Mutating a nanobody against a BlaI/MecI/CopY family regulator

The target is a BlaI/MecI/CopY family transcriptional regulator from Eubacteriales.

Target sequence, possibly one domain of the protein: MEDTRLGVVESRFADIIWQHEPLTSGELVKLCGEELEWKKSTTYTVLKKLCDKGIFQNQNGMVTSRISKQELHAAQSRKFVEDTFEGSLPAFIAAFATQKALSQGEIAEIRRMIDGFDEKRKR

Starting nanobody, numbered sequentially rather than by an antibody scheme: QVQLVESGGGLVQAGGSLRLSCAASGSISSYNIIGWYRQAPGKQRELVAAIRRFGPDKYADSVKGRFTLSRDNAKNTVYLQMNSLKPEDTAVYYCNVSGPDPYWGQGTQVTVSS

Modelled complex:
Amino acid sequence: MEDTRLGVVESRFADIIWQHEPLTSGELVKLCGEELEWKKSTTYTVLKKLCDKGIFQNQNGMVTSRISKQELHAAQSRKFVEDTFEGSLPAFIAAFATQKALSQGEIAEIRRMIDGFDEKRKR
Amino acid sequence: QVQLVESGGGLVQAGGSLRLSCAASGSISSYNIIGWYRQAPGKQRELVAAIRRFGPDKYADSVKGRFTLSRDNAKNTVYLQMNSLKPEDTAVYYCNVSGPDPYWGQGTQVTVSS
């Protein structure tokens, strides 16, 4: 399983790519200079790092994601549950709910999401 | 790896319309970006329009309001409807899918005469 962890600064960088892709590496350098105050060399170094992790790719100066933000969060969630809860999603939810009360809105939305997964599985 | 075939290019008078097709040999619903690019002689390849799996469609400023993306997932095909064509739109148009295993199409020539 690829390492999908991102630091806070790397997450801001990744969001720039996900919001603007497909984009040229030159456009990315400009955006990172404006939003992160990064130098060009920093932008290329971090881009290469995240490309090596398999999250992004740079094909002839065109930067795109190999993994969407949603896919990355899913991978991070699966790895966390696997590493800490032996792959048990119910165990993770039980532990989370013990330390932080879920709002009625959160409960309703989670129930709706679970119902949606069941509908897909019936196929 | 999916293979892409572009079609629908040709010669058209300014103000006319063309519809480009990008037919894939397999499912394209899981690719993060399905896009059209173009390259005119002596110029760099540029983005024309892209369908994004998790965001709004993206159009180059030069084609907004004139070009429209659509797709038919059952046929694994993406379309680019090009209206109000200008001589500046003359280029080879390429289809591309991006994601874990990106693939480039072969290209189709669009020529807009004045």
């Amino acid at each position: 399983m690829e390492d999908t962890r991102l630091g806070v600064v790397e997450s801001r960088f990744a969001d720039i790519i996900w919001q603007h892709e497909p984009l040229t590496s030159g456009e990315l350098v400009k955006l990172c200079g404006e939003e992160l105050e990064w130098k060009k060399s920093t932008t290329y170094t971090v881009l290469k790092k995240l490309c090596d992790k398999g999250i992004f790719q740079n094909q002839n100066g065109m930067v795109t994601s190999r993994i969407s933000k949603q896919e990355l969060h899913a991978a991070q969630s699966r790895k966390f549950v696997e590493d800490t809860f032996e792959g048990s999603l119910p165990a993770f939810i039980a532990a989370f709910a013990t330390q932080k009360a879920l709002s009625q809105g959160e409960i309703a939305e989670i129930r709706r999401m679970i119902d949606g997964f069941d509908e897909k599985r019936k196929r | 790896q999916v293979q892409l075939v572009e079609s629908g290019g040709g010669l058209v008078q300014a103000g006319g319309s063309l519809r480009l097709s990008c037919a894939a040999s397999g499912s394209i619903s899981s690719y993060n970006i399905i896009g059209w690019y173009r390259q005119a002689p002596g110029k760099q390849r540029e983005l024309v329009a892209a369908i994004r799996r998790f965001g709004p469609d993206k159009y180059a400023d030069s084609v907004k309001g004139r070009f429209t993306l659509s797709r038919d997932n059952a046929k694994n095909t993406v379309y680019l409807q090009m209206n109000s064509l200008k001589p500046e739109d003359t280029a080879v148009y390429y289809c591309n899918v991006s994601g874990p295993d990106p693939y480039w199409g072969q290209g189709t020539q669009v020529t807009v005469s004045s």

All structures and binding effects described here were predicted by computation, and none was measured.

Design 1. Lys58→Ser, in the binder's CDR2, likely made a poorer binder than the starting design, which remained the lead. Lys58 had hydrogen-bonded to the backbone of the target's His20 and Pro22, where a helix gives way to a loop. The mutant could not be placed on the target with confidence. Serine can also donate a hydrogen bond, but it is probably too short to reach these carbonyls.

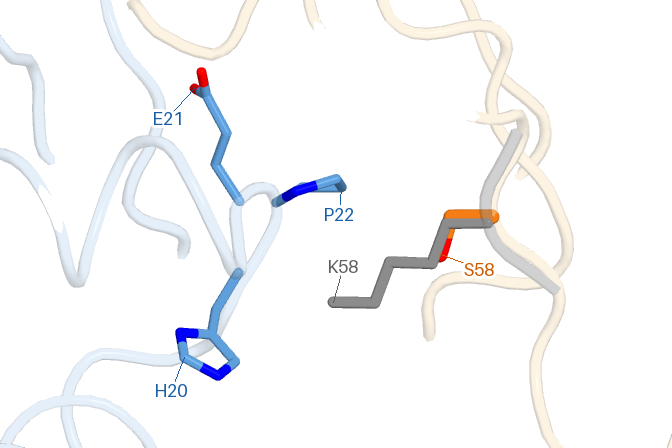
Lys58→Ser laid onto the earlier pose by target His20, Glu21 and Pro22, with the old side chain gray, the new one orange and target residues blue. Here and below, any dashes link polar atoms that lie close in one sampled model; some don't hold up in repeat predictions, and the text doesn't count them.

Design 2. The predicted effect of Ile33→Glu in CDR1 together with Phe54→Asn in CDR2 was negative, and the pair was dropped. Ile33 had rested against the target's Glu21, Pro22 and Thr64, and Phe54 against its Ser68. No reliable pose emerged. Both mutations swapped a hydrophobic side chain for a polar one, and a carboxylate beside target Glu21 might be repelled, but their effects could not be separated.

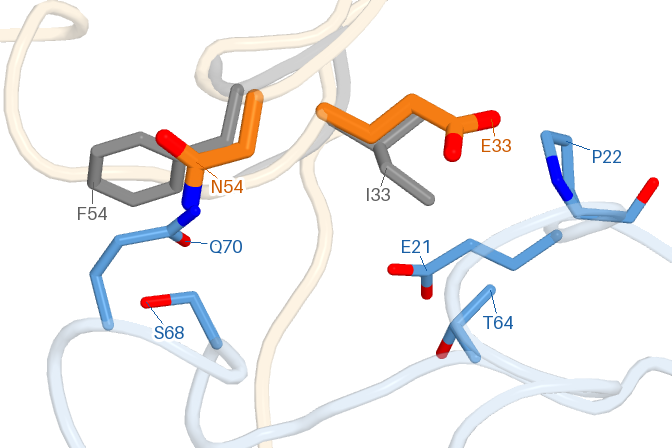
Ile33→Glu and Phe54→Asn laid onto the earlier pose, with target Glu21, Pro22, Thr64, Ser68 and Gln70.

Design 3. Ser98→Thr, in CDR3, was predicted to bind better and became the current lead. Like serine, threonine only grazed the target's strand residues Gln57 and Thr64. The differences lay nearby: binder Asp101 gained a salt bridge with target Arg66, while the backbone of binder Gly99 lost its hydrogen bond to Gln57. The branched side chain may have acted indirectly, by shifting the loop.

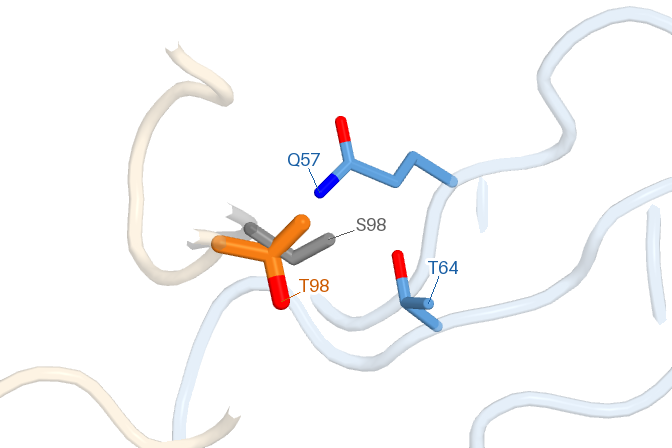
Ser98→Thr beside target Gln57 and Thr64.

Design 4. For Asn32→Gln in CDR1 with Pro102→Ile in CDR3, the computation gave tighter binding, and both were carried forward. In the preceding lead, Asn32 had merely brushed the target. Glutamine, one methylene longer, hydrogen-bonded to target Ser65 and packed against Ser65, Ile67 and Ser68. Ile102 kept proline's contact with target Gln59 and extended it to Gln57. The binder's Gly99 regained its bond to Gln57, and its Asp101 lost the salt bridge. Both new side chains covered more of the target, so either could have contributed.

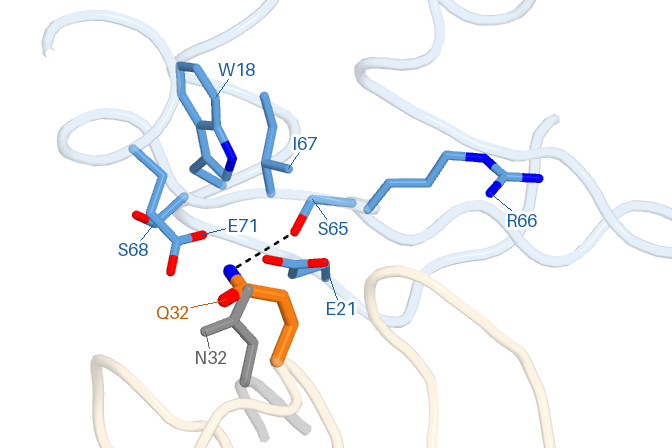
Asn32→Gln among target Trp18, Glu21, Ser65, Arg66, Ile67, Ser68 and Glu71.

Design 5. Lys58→Tyr likely made a far poorer binder than the current lead and was discarded. Lysine's hydrogen bonds to the target backbone at His20 and Pro22 gave way to an uncertain pose. Tyrosine has more reach than serine, but it is rigid and uncharged. Taken with design 1, this suggested that the site needs a flexible chain ending in a compact, positive donor.

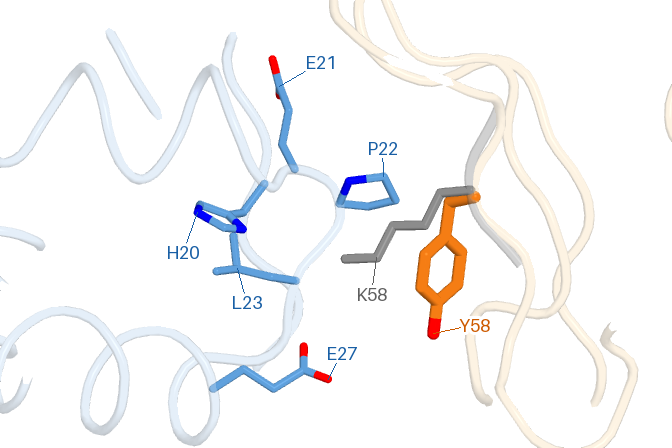
Lys58→Tyr laid onto the earlier pose, near target His20, Glu21, Pro22, Leu23 and Glu27.

Design 6. Thr98→Glu with Ile102→Thr, both in CDR3, had a strongly negative predicted effect, and the lead stood. Thr98 had sat at the edge of contact with target Gln57 and Thr64, while Ile102 lay against Gln57 and Gln59. The mutant had no dependable placement. A charge may be hard to accommodate against these neutral strands, and threonine offers less nonpolar surface than isoleucine; either could have been responsible.

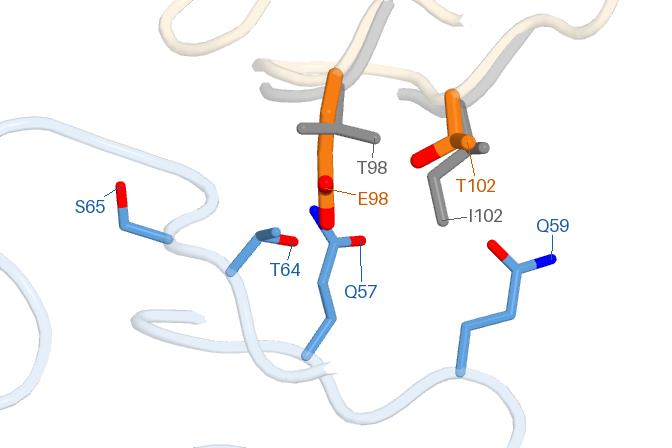
Ile102→Thr and Thr98→Glu laid onto the earlier pose, with target Gln57, Gln59, Thr64 and Ser65.

Design 7. Arg53→Thr, in CDR2, came out much worse than the current lead in the prediction and was not kept. Arg53 had formed a salt bridge with Glu71, on a target helix. The short, neutral threonine made no lasting contact, and the backbone hydrogen bond from binder Pro100 to target Arg66 also disappeared. As a lone mutation, it pointed to the charge pair as an important anchor.

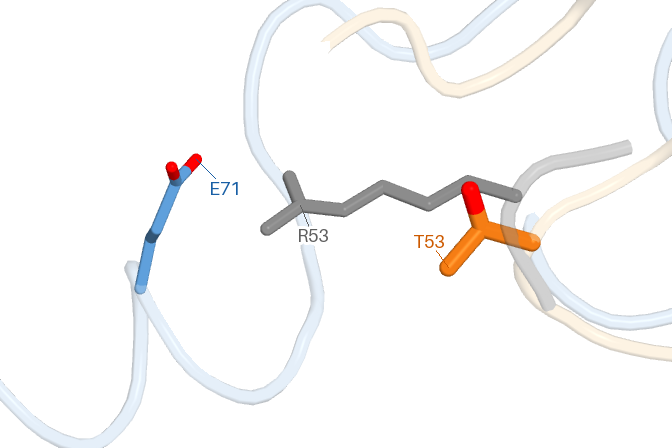
Arg53→Thr opposite target Glu71.

Design 8. With Gln32→Arg in CDR1 and Gly99→Leu in CDR3, computed binding was essentially unaltered, so the lead was retained. Arg32 still hydrogen-bonded to target Ser65, now to its backbone too, packed along Arg66, Ile67 and Ser68, and took over the Glu71 salt bridge from binder Arg53. Leu99 lost glycine's bond to target Gln57. Binder Pro100 moved its backbone bond from Arg66 to Gln57 while packing against Arg66, and binder Asp101 paired with Arg66 again. Much of this was an exchange of partners, which may explain the even result.

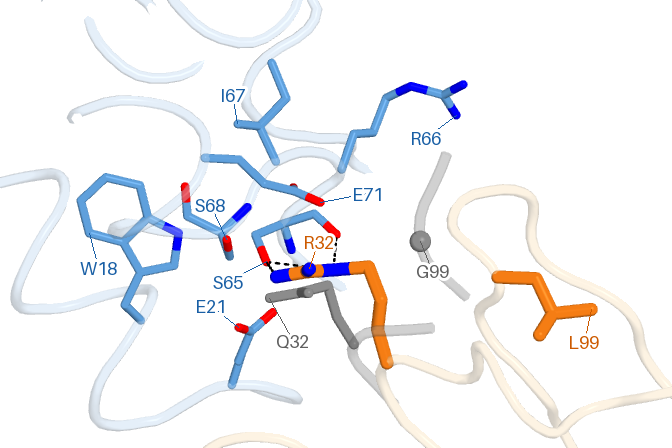
Gln32→Arg and Gly99→Leu, with target Trp18, Glu21, Ser65, Arg66, Ile67, Ser68 and Glu71.

Design 9. Ala50→Leu, in CDR2, likely gave a poorer binder than the current lead and was set aside. Leucine touched target Pro22 just as alanine had, but the binder's framework lost its packing, both Leu47 against Pro22 and Tyr37 against target Met62. The bulkier side chain probably propped the surfaces apart. Enlarging a hydrophobic residue tends to help only when there is space to fill.

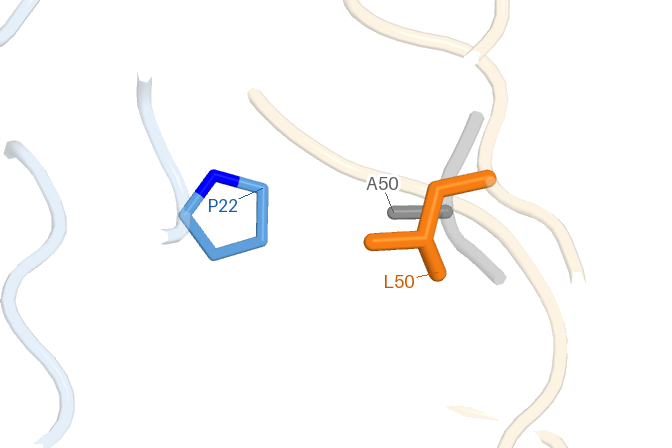
Ala50→Leu against target Pro22.

Design 10. The predicted effect of Arg53→Lys with Phe54→Leu, neighbors in CDR2, was sharply negative, and neither was adopted. Arg53 had paired with target Glu71 and Phe54 had leaned on target Ser68, but the mutant found no convincing pose. Although both mutations look conservative, lysine lacks arginine's broad guanidinium group and leucine lacks phenylalanine's flat ring. Keeping charge and hydrophobicity was apparently not enough in at least one of these positions.

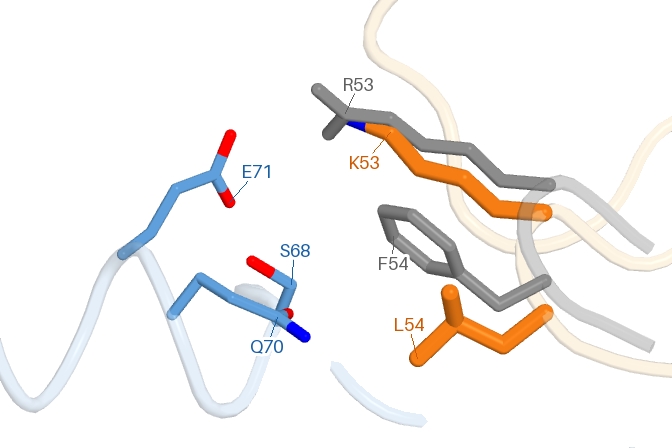
Phe54→Leu and Arg53→Lys laid onto the earlier pose, with target Ser68, Gln70 and Glu71.

Design 11. Ala50→Ile with Arg53→Thr was predicted to be far worse than the current lead, which stayed in place. The model could not settle on a binding position. Arg53→Thr, which removes the charge facing target Glu71, had already been very costly alone. Isoleucine may also have crowded target Pro22, as leucine seemed to, but its share was unknown.

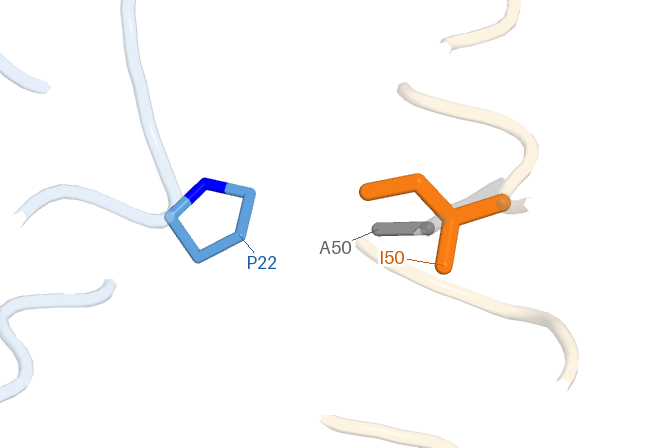
Ala50→Ile beside target Pro22.

Design 12. The computation gave weaker binding for Gln32→Asn with Ile33→Leu, both in CDR1, and they were rejected. Asn32 lost glutamine's hydrogen bond to target Ser65 and only skimmed Ser65, Arg66 and Ser68. Leu33 kept the packing against target Glu21 and Pro22 and added Thr64. The contacts made the shorter residue at position 32 the likelier cause, in line with design 4, though a cost from leucine was not excluded.

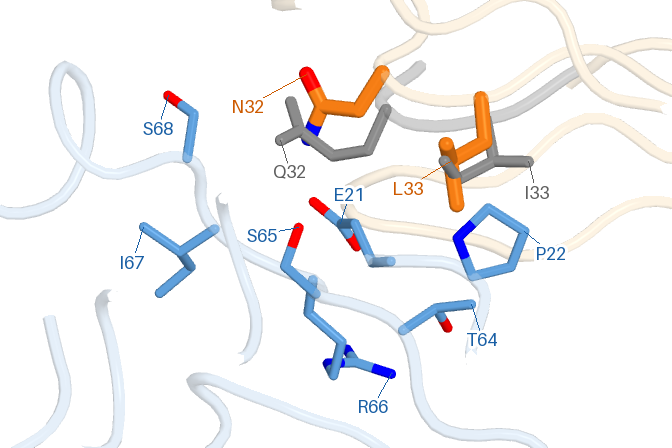
Gln32→Asn and Ile33→Leu, with target Glu21, Pro22, Thr64, Ser65, Arg66, Ile67 and Ser68.

Design 13. Arg52→Tyr, in CDR2, likely produced a much poorer binder, leaving the lead unchanged. Arg52 had hydrogen-bonded to the target backbone at Gln19 and Glu21, and with tyrosine the pose became unreliable. Carbonyls exposed at the end of a helix are good partners for a positive group with several donors. A neutral hydroxyl on a stiff ring probably could not fill that role.

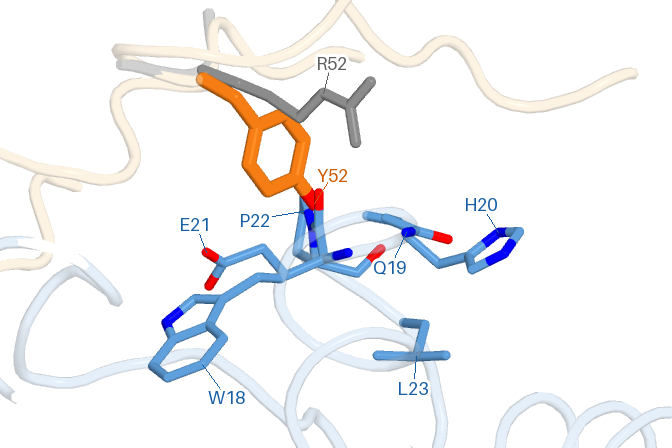
Arg52→Tyr laid onto the earlier pose, along target Trp18 through Leu23.

Design 14. Ile33→Asp in CDR1 with Pro100→Leu in CDR3 had a large negative effect on predicted binding and went no further. Ile33 had packed against target Glu21 and Pro22, and Pro100's backbone had bonded to target Arg66. No trustworthy pose was found. As in design 2, an acid was placed near Glu21, while removing proline may have loosened CDR3. Either change could account for the loss.

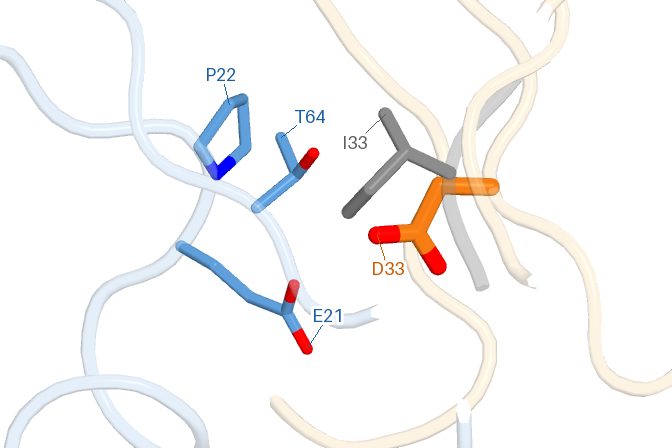
Ile33→Asp laid onto the earlier pose, with target Glu21, Pro22 and Thr64.

Design 15. Ile34→Val in CDR1 with Thr98→Ser in CDR3 was predicted to bind better, and this design became the current lead. Neither residue at position 34 touched the target consistently, so any effect there was presumably indirect. Ser98 packed against target Thr64, which threonine had only grazed. This undid the mutation favored in design 3, but positions 32, 34 and 102 now differed. The preference at 98 may depend on its surroundings, or valine may have supplied the gain.

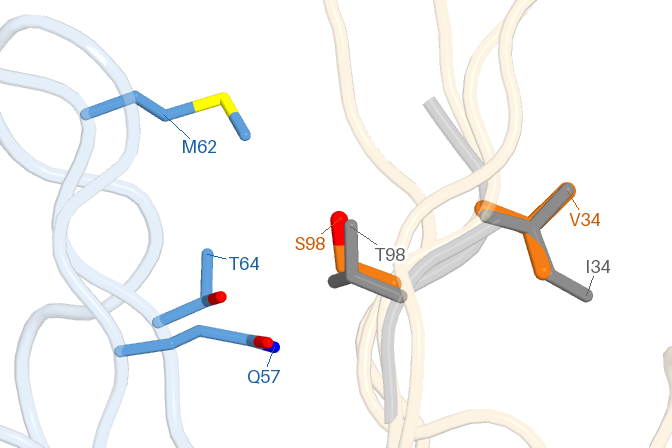
Thr98→Ser and Ile34→Val, with target Gln57, Met62 and Thr64.

Design 16. For Ile33→Tyr with Ser98→Thr, computed binding was much weaker, and the lead was kept. Ile33 had contacted target Glu21 and Pro22, and Ser98 target Thr64, but the mutant's position was uncertain. Threonine at 98 had been compatible with earlier leads, making the bulky tyrosine the stronger suspect, although the two were not tested separately in this background.

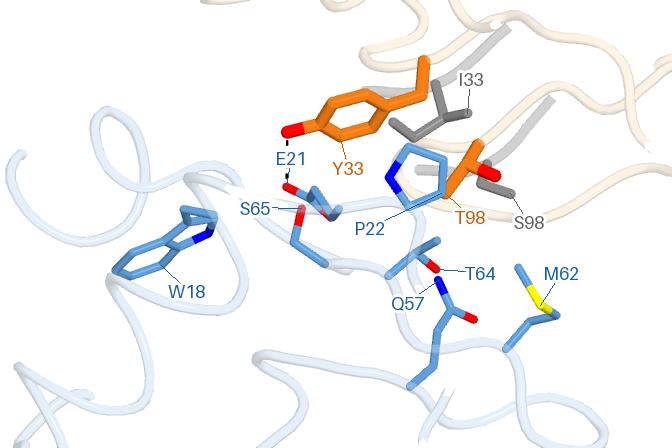
Ile33→Tyr and Ser98→Thr, with target Trp18, Glu21, Pro22, Gln57, Met62, Thr64 and Ser65.

Design 17. Lys58→Arg in CDR2 with Gly99→Thr in CDR3 likely gave a far poorer binder than the current lead and was discarded. Arg58 bonded to and packed against target His20 but lost lysine's bond to Pro22, and Thr99 lost glycine's bond to target Gln57. Elsewhere, binder Gln32 traded its Ser65 bond and Ser68 packing for a bond to the Arg66 backbone, binder Ile33 reached Thr64, and binder Pro100 bonded to Gln57. The Arg53 salt bridge with target Glu71 broke and, unlike in design 8, was not replaced, which may explain part of the drop.

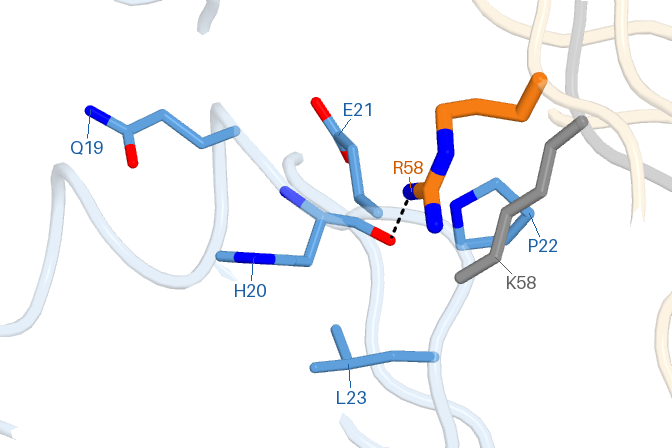
Lys58→Arg along target Gln19 through Leu23.

Design 18. The predicted effect of Ile33→Gln in CDR1 with Arg52→Ser in CDR2 was strongly negative, and the pair was not kept. The mutations replaced the hydrophobic residue against target Glu21 and Pro22 and the donor to the target backbone at Gln19 and Glu21. No credible pose remained. Losing arginine might have sufficed, given design 13, so this said little about glutamine itself.

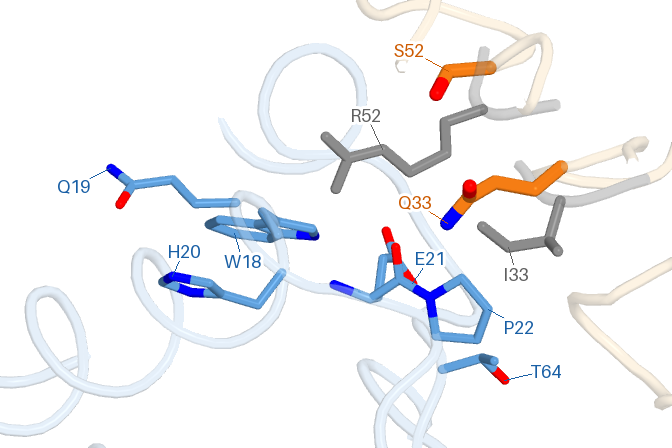
Ile33→Gln and Arg52→Ser, with target Trp18 through Pro22 and Thr64.

The best design overall was design 15, which differed from the start by Asn32→Gln, Ile34→Val and Pro102→Ile. It was predicted to bind far better than the starting nanobody, with moderate confidence in the modelled interface.

Final sequence: QVQLVESGGGLVQAGGSLRLSCAASGSISSYQIVGWYRQAPGKQRELVAAIRRFGPDKYADSVKGRFTLSRDNAKNTVYLQMNSLKPEDTAVYYCNVSGPDIYWGQGTQVTVSS

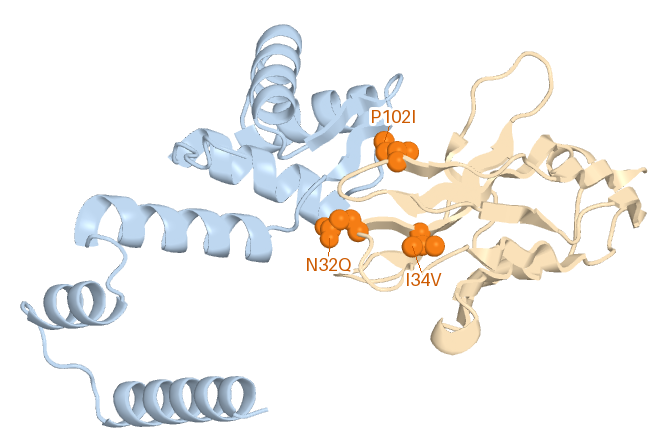
The final complex, with the target pale blue, the binder pale orange and side chains that differ from the start as orange spheres.

Against this target, the predictions favor long, positive side chains in the binder's CDR2: Arg52 and Lys58 for the target backbone from Gln19 to Pro22, and Arg53 for target Glu71. Around target Pro22 they favor a small Ala50 alongside the aliphatic Ile33 and Leu47. Along the target's Ser65 to Gln70, they favor a donor with the reach of Gln32 and the ring of Phe54, though positions 32, 33 and 54 were only changed in pairs with other mutations.

On the target's strands, the favored arrangement has a small, neutral residue at binder position 98 by Thr64, a hydrophobic Ile102 across Gln57, Gln59 and Met62, and framework Tyr37 and Trp104 against Met62, with Trp104 also bonding to Gln59. Binder Gly99 and Pro100 add backbone bonds to target Gln57 and Arg66. The predictions argue against short or aromatic replacements for the CDR2 donors, extra bulk at position 50, and leaving target Glu71 without a positive partner. Less certainly, they also disfavor polar or aromatic residues at position 33 and an acid at 98.